Reading a binder for D-lyxose ketol-isomerase

The target is D-lyxose ketol-isomerase, a bacterial enzyme that interconverts D-lyxose and D-xylulose. The binder, a small helical protein, covers a surface built mostly from loops, where acidic side chains, exposed aromatic rings and free backbone groups lie close together. Structures and outcomes alike are computed by a prediction model; nothing here has been measured in a laboratory.

Target sequence: MKRSEINRSIREALDFLAEHRFPLPEWATWTPPMWNRHGEECREIRDNALGWDVTDFGKGNFSREGLTLFTIRNGNPARDRKTYCEKIMFVREGQVTPIHFHWHKMEDIINRGGGDLCMKLWKADQKERMTETPCTFQVDGITTTLRAGEILRLRPGQSITFEPYMYHTFWAEGGDCLAGEVSTVNDDTADNRFHEPLGRYPQIEEDEAAEYLLCNEYSLQK

Starting binder sequence: MKLSREELLEKGYKAYEKYYLSGEKELDLEKIKENFPDFDKLSNRDKYFVEQFMIFLSQFGKKYNFGDKDLGFWAKKFLKFIRRF

In silico complex, binder last:
């Protein structure tokens, strides 16, 4: 991705968050020079990779396969007692997150406003293949069963809970969607099993100066 | 076979390092794995983890000159990268 695309995506996400009255921590809008004014008091933010991420999943087509998200909080089992993670995602209309599952993370995904959040789900088998087994999960605490690959549509205010080993993909329809995630900790192990493994990691072309730092770009000087 | 995260990273690094020093220019994941002792005995999760690290090293090693950095640098950079999701 180009830095200009990242800057634009974060600006658009901030505008959308403001439209939906979803305030972020003050530091979500800090520019790179402002980060340089802050040291050890921001250790949790830097060490636990809080803040912005903008990714094309290495696919090179952000508008079709991509995601903009902000990690509001996340624990670190090796360093603290926080066992939970919360993110907010700006899911653009028709922008797809690739099919993947988690080996360990249990998560809720919540439509916080805008368009509908559409999903497809598949149970994984022992060989990590997508199966035709019906999927059972909770929608707002209500037990729900769908056929494998059937579209689940979450309107604003609706949520899904799913356990590890559930392949999922999602996108927005009827406008851009503000989607929340509440989960167990995202740690520094690989927990995203993409059904089609990534052949390339996301890279940034620095075509302009960064307006915001991504969660993996904080300066760590010891 | 069950290896620690640190052992997986060390063996993955050394397997890629041997491949890199052979002068290979293209990513060939199967050739890199030949340098990882008992790779086929790993769990599916550990195979996936090591494969992702080898892909990361190949891609970012070209950009940042792999030979100028050690295992500690590459492991730390990789682990921060995959934590983002």
């Amino acid at each position: 991705m180009k830095r200009s695309e990242i800057n634009r995506s974060i600006r658009e996400a901030l505008d959308f968050l403001a439209e939906h009255r979803f305030p972020l921590p003050e530091w979500a809008t800090w520019t790179p020079p402002m980060w340089n004014r802050h040291g050890e008091e921001c250790r949790e933010i830097r060490d636990n990779a809080l803040g912005w991420d903008v990714t094309d999943f290495g696919k090179g087509n952000f508008s079709r396969e991509g995601l903009t998200l902000f990690t509001i909080r996340n624990g670190n089992p090796a360093r603290d007692r926080k066992t939970y993670c919360e993110k907010i995602m700006f899911v653009r209309e028709g922008q797809v997150t690739p099919i993947h599952f988690h080996w360990h993370k249990m998560e809720d995904i919540i439509n916080r406003g805008g368009g509908d959040l559409c999903m497809k789900l598949w149970k994984a088998d022992q060989k990590e293949r997508m199966t035709e087994t019906p999927c059972t999960f909770q929608v707002d605490g209500i037990t729900t069963t769908l056929r494998a690959g059937e579209i689940l549509r979450l309107r604003p205010g609706q949520s899904i809970t799913f356990e590890p080993y559930m392949y999922h993909t999602f996108w927005a329809e009827g406008g851009d969607c503000l989607a929340g995630e509440v989960s167990t900790v995202n740690d520094d192990t690989a927990d995203n099993r993409f059904h089609e493994p990534l052949g390339r990691y996301p890279q940034i072309e620095e075509d302009e100066a960064a307006e915001y730092l991504l969660c993996n770009e904080y300066s760590l000087q010891k | 076979m069950k290896l620690s995260r640190e052992e997986l990273l060390e063996k993955g690094y050394k397997a890629y390092e041997k491949y890199y020093l052979s002068g290979e220019k293209e990513l060939d994941l199967e050739k890199i794995k030949e340098n990882f002792p008992d790779f086929d005995k790993l769990s599916n999760r550990d195979k996936y983890f090591v494969e992702q690290f080898m892909i990361f090293l190949s891609q970012f090693g070209k950009k940042y000159n792999f030979g100028d950095k050690d295992l500690g640098f590459w492991a730390k950079k990789f682990l921060k990268f995959i934590r983002r999701f």

In the starting model, the binder's third helix supplies much of the contact. Its Arg45 and Tyr48 meet target Trp103, Phe49 meets target Ala190, and Gln52, Gln59 and Phe60 gather around target Tyr201. On the first helix, Arg5 pairs with target Asp188. Near the binder's end, Ile82, Arg84 and Phe85 reach target residues that include Thr189, Asp53 and Phe194. This is the first working design, and each candidate is compared with the working design of its moment.

The first candidate carries Arg84Lys. In the end loop, Arg84 forms a salt bridge with target Asp53 and packs against Asp53, Cys215 and Asn216. Checked in silico, the replacement looks like a wash, and the working design stands. Lys84 keeps the salt bridge and the packing on Asp53 and Cys215, and its backbone hydrogen-bonds to target Lys87. The retained positive charge probably explains the tolerance.

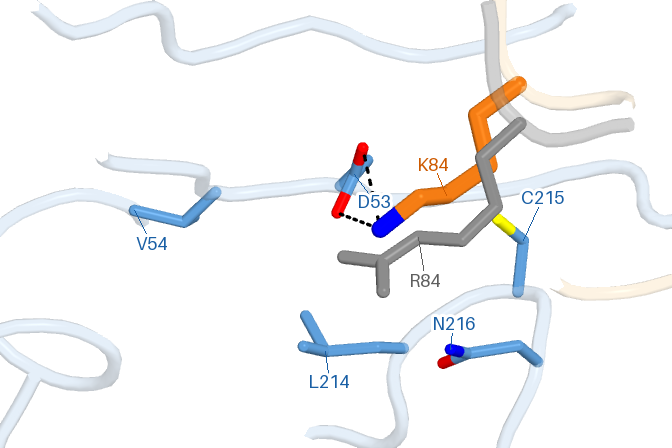
Close-up of Arg84Lys with target residues Asp53, Val54, Leu214, Cys215 and Asn216; the old side chain is gray, the new one orange and the target blue. The close-ups each come from a single predicted structure, whose polar contacts are dashed; a bond that most other predictions lack is treated as absent in the text.

The next candidate combines Phe49Ser on the third helix with Leu79Met on the fourth. Phe49 packs against target Ala190; Leu79 has no steady contact. When it comes to this pair, predicted binding to the target gets worse, and neither replacement is kept. The model settles on no reliable placement, so new contacts cannot be read. Serine's small size may cost packing at position 49, but the pair does not isolate that effect.

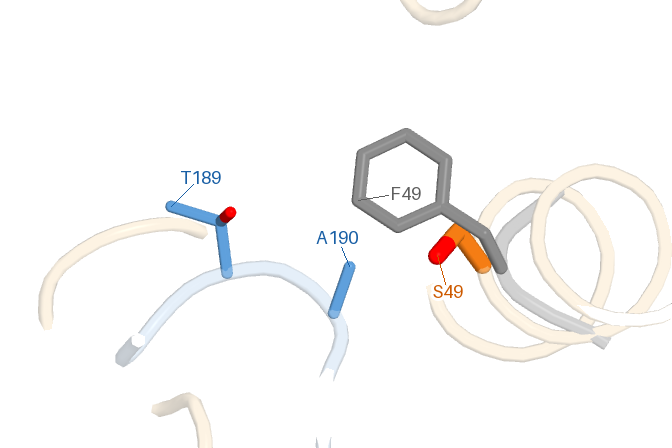
Close-up of Phe49Ser beside target residues Thr189 and Ala190.

Phe49Met and Gln59Met come together in another candidate. Phe49 again starts against target Ala190, while Gln59 packs on Arg200, Tyr201 and Gln203 and hydrogen-bonds to the backbone of Tyr201. The affinity flag, a prediction, reads down for the pair, and the working design is unchanged. Its binding arrangement is too uncertain to interpret, so the contacts cannot show which methionine matters.

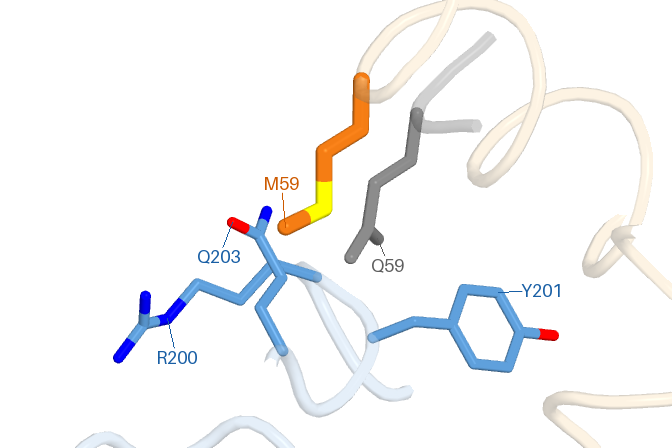
Close-up of Gln59Met beside target residues Arg200, Tyr201 and Gln203.

Ile55Val and Phe56Leu alter neighbors on the third helix, both of which pack on target Tyr201. Checked in silico, the pair looks like a wash and is not carried forward. Val55 and Leu56 both still pack on Tyr201; Val55 adds a backbone hydrogen bond to Gln203, and Leu56 reaches Asn216. Because the whole binder takes up a different pose, the result says little about either position in the original one.

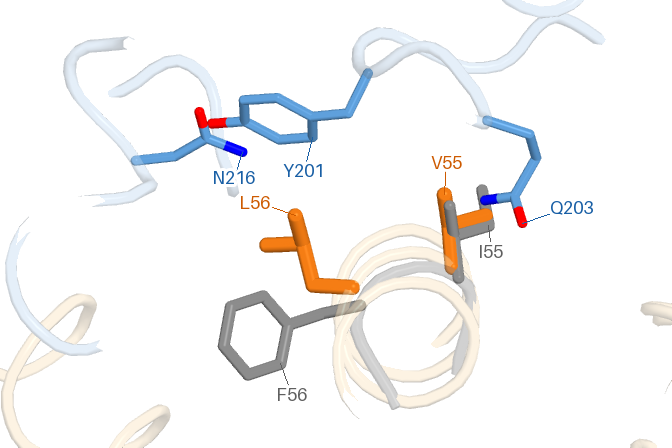
Close-up of Ile55Val and Phe56Leu near target residues Tyr201, Gln203 and Asn216, with the old binder laid onto the new pose.

Arg45Asp is paired with Phe60Met. Arg45 packs on target Trp103 and His104 and hydrogen-bonds to His104; Phe60 packs on Tyr201 and Gln203. Now, with both replacements, predicted binding gets much worse, and the working design remains. No dependable new contacts emerge. Aspartate is shorter and reverses the charge at position 45, which may contribute, but Phe60Met could share the blame.

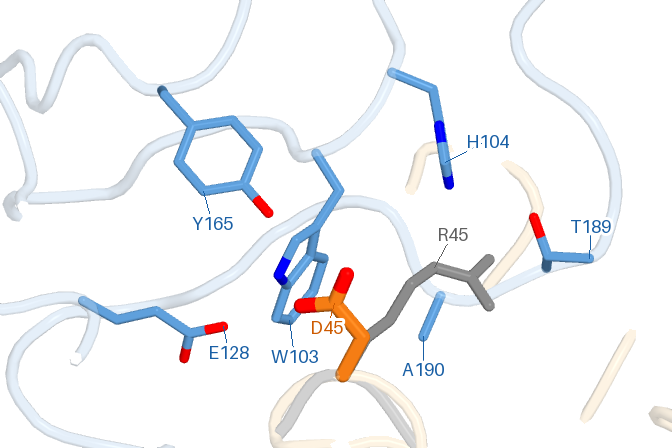
Close-up of Arg45Asp with target residues Trp103, His104, Glu128, Tyr165, Thr189 and Ala190, the variant laid onto the earlier design's pose.

Another pair is Gln52Leu with Phe60Leu. Gln52 hydrogen-bonds to target Tyr201, and Phe60 packs on Tyr201 and Gln203. The predicted affinity is flagged sharply down, and both original residues stay. The model again gives no trustworthy placement. Leucine's side chain cannot replace glutamine's hydrogen bond, a plausible part of the loss, though the two effects remain unseparated.

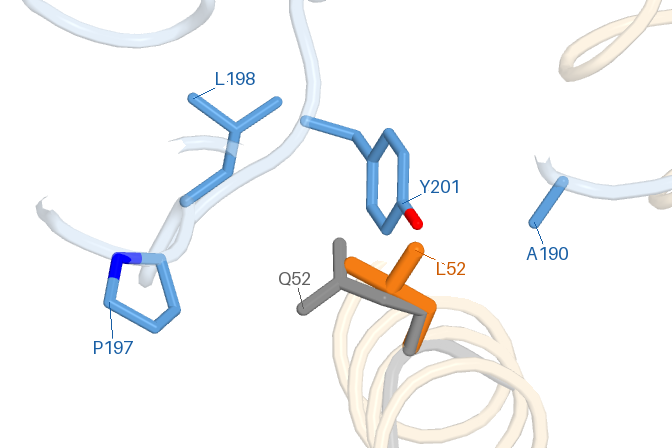
Close-up of Gln52Leu with target residues Ala190, Pro197, Leu198 and Tyr201, the variant laid onto the earlier design's pose.

Phe49Tyr and Phe81Tyr each add a hydroxyl group to an aromatic ring. Phe49 packs on target Ala190; Phe81, on the fourth helix, only brushes Tyr201, Pro202 and Asn216. Checked in silico, the pair looks like a wash and is set aside. Tyr49 keeps the packing on Ala190, while Tyr81 makes only light contact with Asn216 and Leu220. Preserving the aromatic ring at position 49 may explain why little changes there.

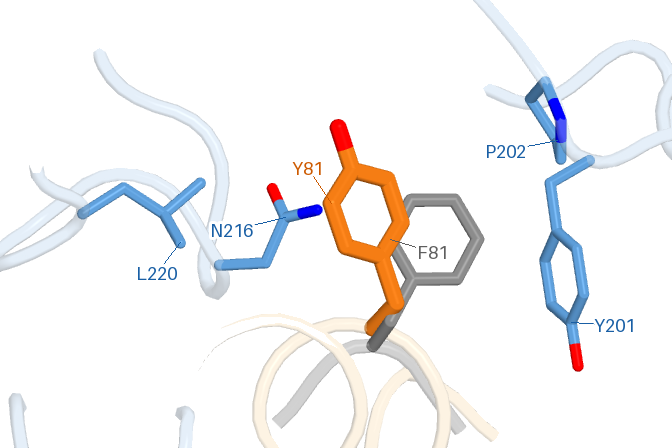
Close-up of Phe81Tyr with target residues Tyr201, Pro202, Asn216 and Leu220.

Arg45Gln and Phe85Ile are tried together. Arg45 packs on target Trp103 and His104 and hydrogen-bonds to His104. Phe85 packs on Asn192 and Phe194, with backbone hydrogen bonds to Lys87 and Lys105. When it comes to this pair, predicted binding gets far better, and both replacements enter the working design. Gln45 keeps Trp103 and the His104 bond and adds a hydrogen bond to the backbone of Ala190. Ile85 packs on Phe57, Thr97, His100, Asn192 and Phe194, while its backbone bonds to Lys87 and Asp188. Elsewhere, Arg5 now pairs with Asp187 instead of Asp188. The broader nonpolar packing of Ile85 is a likely contributor, but the gain cannot be divided between the two.

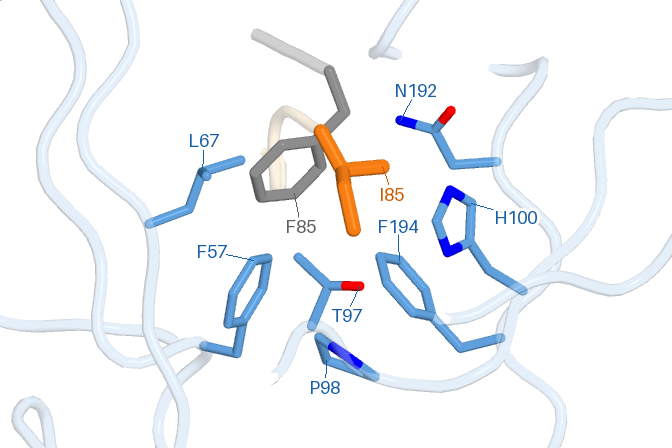
Close-up of Phe85Ile with target residues Phe57, Leu67, Thr97, Pro98, His100, Asn192 and Phe194.

Ile82Val is tested alone in the end loop, where Ile82 packs on target Asp188 and Thr189. The affinity flag, again a prediction, reads up, and Val82 joins the working design. Val82 touches the same two residues. Elsewhere, Lys63 packs on Gln203 and Arg83 hydrogen-bonds to the backbone of Gly199. The local contacts do not explain the gain; valine's smaller size may simply suit the space.

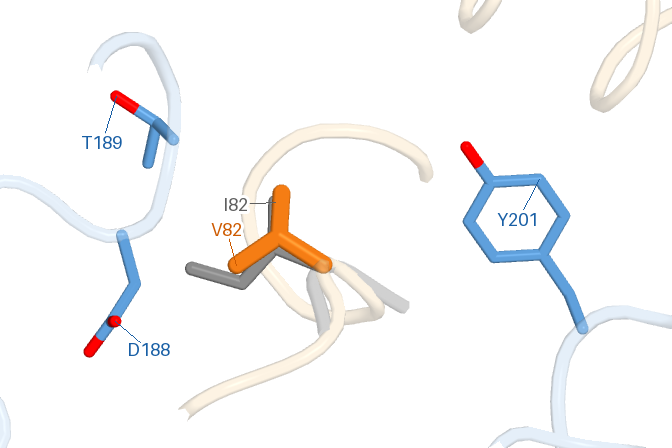
Close-up of Ile82Val with target residues Asp188, Thr189 and Tyr201.

Gln59Glu and Phe60Glu place two acidic residues on the third helix. Gln59 packs on target Arg200 and hydrogen-bonds to the backbone of Tyr201; Phe60 packs on Tyr201 and Gln203. Checked in silico, the pair looks like a wash, so neither is carried forward. Glu59 and Glu60 make only glancing contacts, but Lys80 now packs on Asn216 and Arg83 on Pro202. The contacts do not settle why the weaker local packing carries no predicted cost.

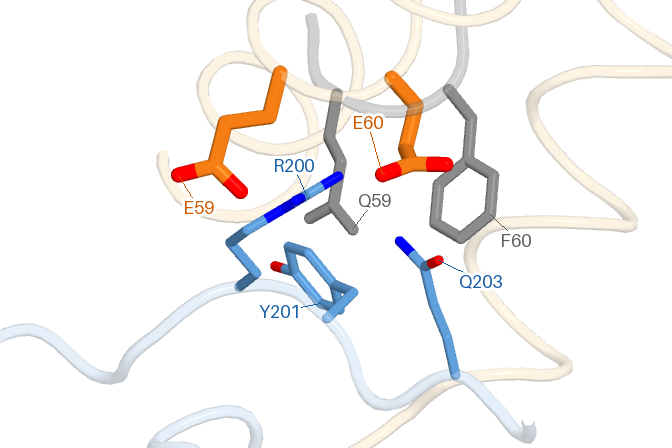
Close-up of Gln59Glu and Phe60Glu with target residues Arg200, Tyr201 and Gln203.

Arg5Lys changes one basic residue to another. Arg5 forms a salt bridge with target Asp187 and a hydrogen bond to Thr189. With this replacement, predicted binding stays where it was, and Arg5 is retained. Lys5 makes both interactions, although Lys63 no longer packs on Gln203. Conserved positive charge is the likely reason the exchange is tolerated.

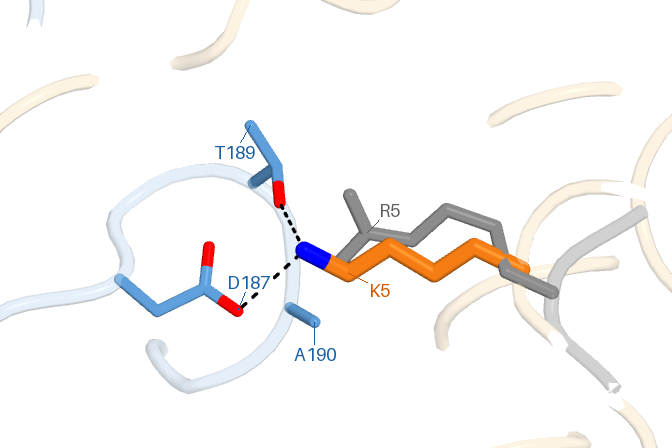
Close-up of Arg5Lys with target residues Asp187, Thr189 and Ala190.

Lys80Arg and Phe81Asn sit side by side on the fourth helix. Lys80 makes a backbone hydrogen bond to target Asn216 and another hydrogen bond to Ser219; Phe81 lightly touches Tyr201, Pro202 and Asn216. The predicted affinity is flagged up, and both replacements are carried forward. Arg80 keeps the backbone bond and packs on Asn216, but loses the Ser219 bond. Asn81 still makes only light contact. Nearby, Arg83 now hydrogen-bonds to the backbone of Phe57 and packs on Pro202. These changes may help, but the contacts do not assign the gain to either replacement.

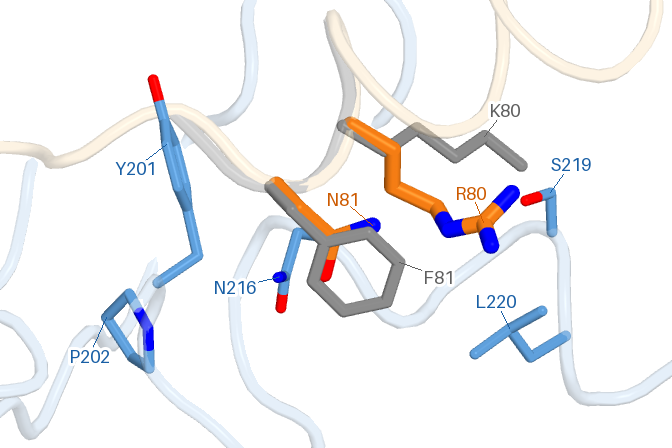
Close-up of Lys80Arg and Phe81Asn with target residues Tyr201, Pro202, Asn216, Ser219 and Leu220.

Gln45Arg restores an earlier residue, alongside Gln59Ile. Gln45 packs on target Trp103 and hydrogen-bonds to His104 and the backbone of Ala190. Gln59 packs on Arg200 and Tyr201 and hydrogen-bonds to the backbone of Tyr201. Checked in silico, the pair looks like a downgrade, and both glutamines stay. Arg45 packs on Trp103, His104 and Ala190 but loses the His104 bond; Ile59 packs only on Tyr201. Lost polar contacts may contribute, though Glu59 earlier lost the Tyr201 bond without a predicted penalty.

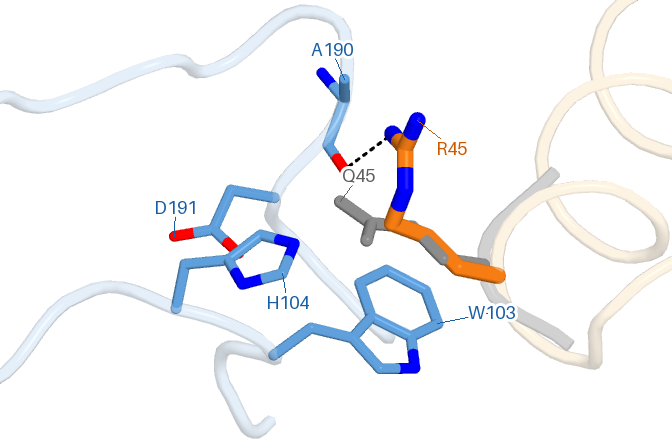
Close-up of Gln45Arg with target residues Trp103, His104, Ala190 and Asp191.

Arg83Ile and Arg84Met remove two basic side chains from the end loop. Arg83 hydrogen-bonds to the backbones of target Phe57, Gly199 and Arg200 and packs on several residues, including Phe194, Tyr201 and Pro202. Arg84 packs on Asp53, Asp188 and Cys215. With both replaced, predicted binding gets worse, and the arginines are retained. Ile83 keeps packing on Phe57, Leu198 and Pro202, but its side chain makes no hydrogen bonds. Met84 packs on Asp53, Leu69, Asp188 and Cys215, with a backbone bond to Asp53. The lost polar contacts of Arg83 are a likely factor, not an isolated cause.

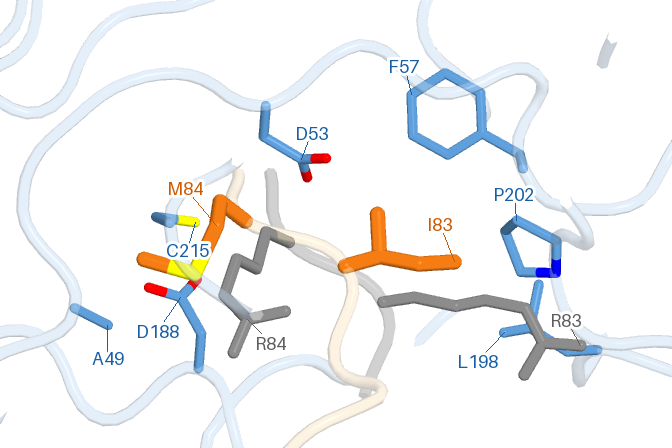
Close-up of Arg83Ile and Arg84Met with target residues Ala49, Asp53, Phe57, Asp188, Leu198, Pro202 and Cys215.

Arg5Leu and Gln45Phe replace two polar side chains with nonpolar ones. Arg5 pairs with target Asp187 and hydrogen-bonds to Thr189; Gln45 packs on Trp103 and hydrogen-bonds to His104 and the backbone of Ala190. The affinity flag for this pair reads sharply down, as a prediction, and the working design stays. Leu5 has no steady contact. Phe45 packs on Trp103, His104 and Ala190 but cannot make the side-chain hydrogen bonds of glutamine. Losing polar interactions at both positions is a plausible reason, with their shares unknown.

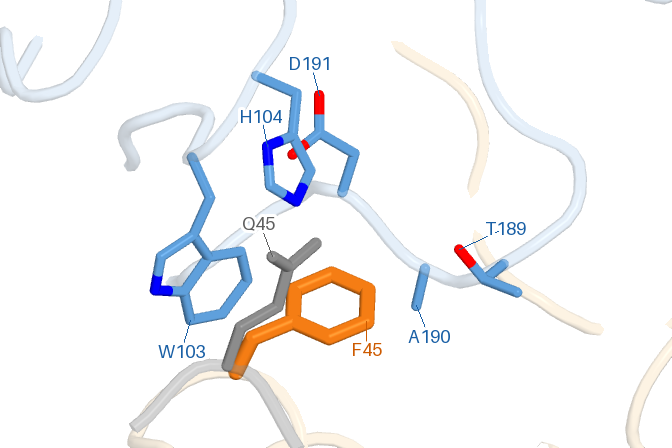
Close-up of Gln45Phe with target residues Trp103, His104, Thr189, Ala190 and Asp191.

Arg83Leu is tested alone. Arg83 hydrogen-bonds to the backbones of target Phe57, Gly199 and Arg200, packs on surrounding residues, and uses its own backbone to bond to Asn192. Checked in silico, the replacement looks like a severe downgrade and is not adopted. Leu83 has no steady target contact, and the whole binder shifts to a different pose. Leucine cannot supply arginine's charge or side-chain hydrogen bonds, a likely reason the original arrangement is lost.

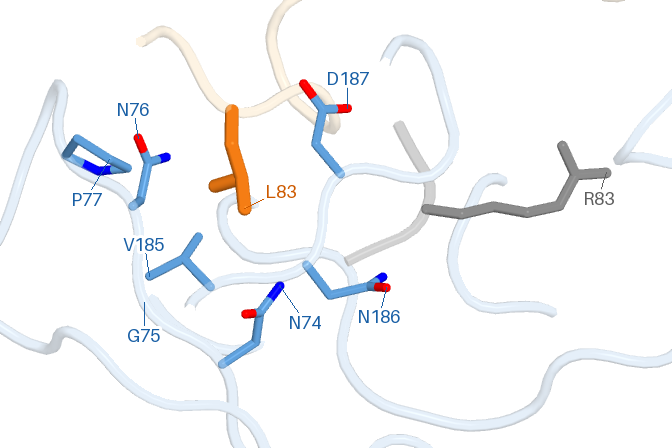
Close-up of Arg83Leu with target residues Asn74, Gly75, Asn76, Pro77, Val185, Asn186 and Asp187, the old binder laid onto the new pose.

The best design is therefore the one carrying Arg45Gln, Lys80Arg, Phe81Asn, Ile82Val and Phe85Ile. Its predicted binding is far better than that of the start, with a confidently modelled interface.

Final binder sequence: MKLSREELLEKGYKAYEKYYLSGEKELDLEKIKENFPDFDKLSNQDKYFVEQFMIFLSQFGKKYNFGDKDLGFWAKKFLRNVRRI

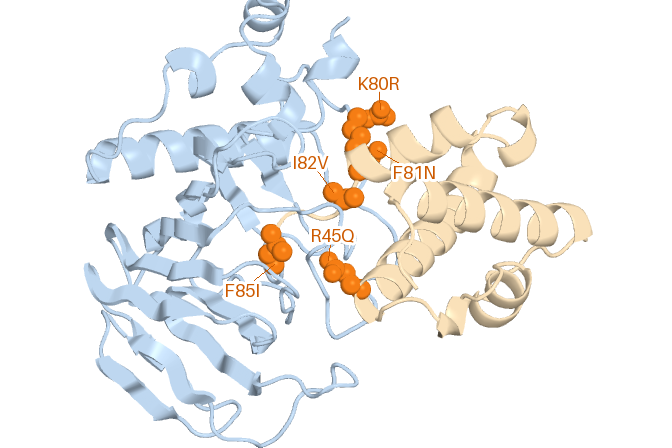
The whole final complex, with the target pale blue, the binder pale orange and the side chains that differ from the start shown as orange spheres.

For this target, the predictions favor a binder that meets the loops with both polar and nonpolar side chains. Position 83 has the clearest demand: keep arginine, whose side chain reaches several target backbone groups, and avoid leucine; isoleucine is also doubtful. A basic residue suits position 5 beside Asp187, and either arginine or lysine is tolerated at position 84 near Asp53. Glutamine is favored at position 45, where it can bond to His104 and Ala190, though every test there included another replacement.

Small nonpolar residues suit the end loop: valine at position 82 has direct support, while isoleucine at position 85 belongs to a successful pair. An aromatic residue at position 49 appears safer than serine or methionine, and glutamine at position 52 is worth keeping for Tyr201, but neither preference is isolated. Positions 59 and 60 resist a simple rule, since paired glutamates are tolerated while several nonpolar replacements appear in weaker candidates. Arginine at position 80 and asparagine at position 81 are favored together. The broad caution is against giving up polar contacts merely to add nonpolar surface.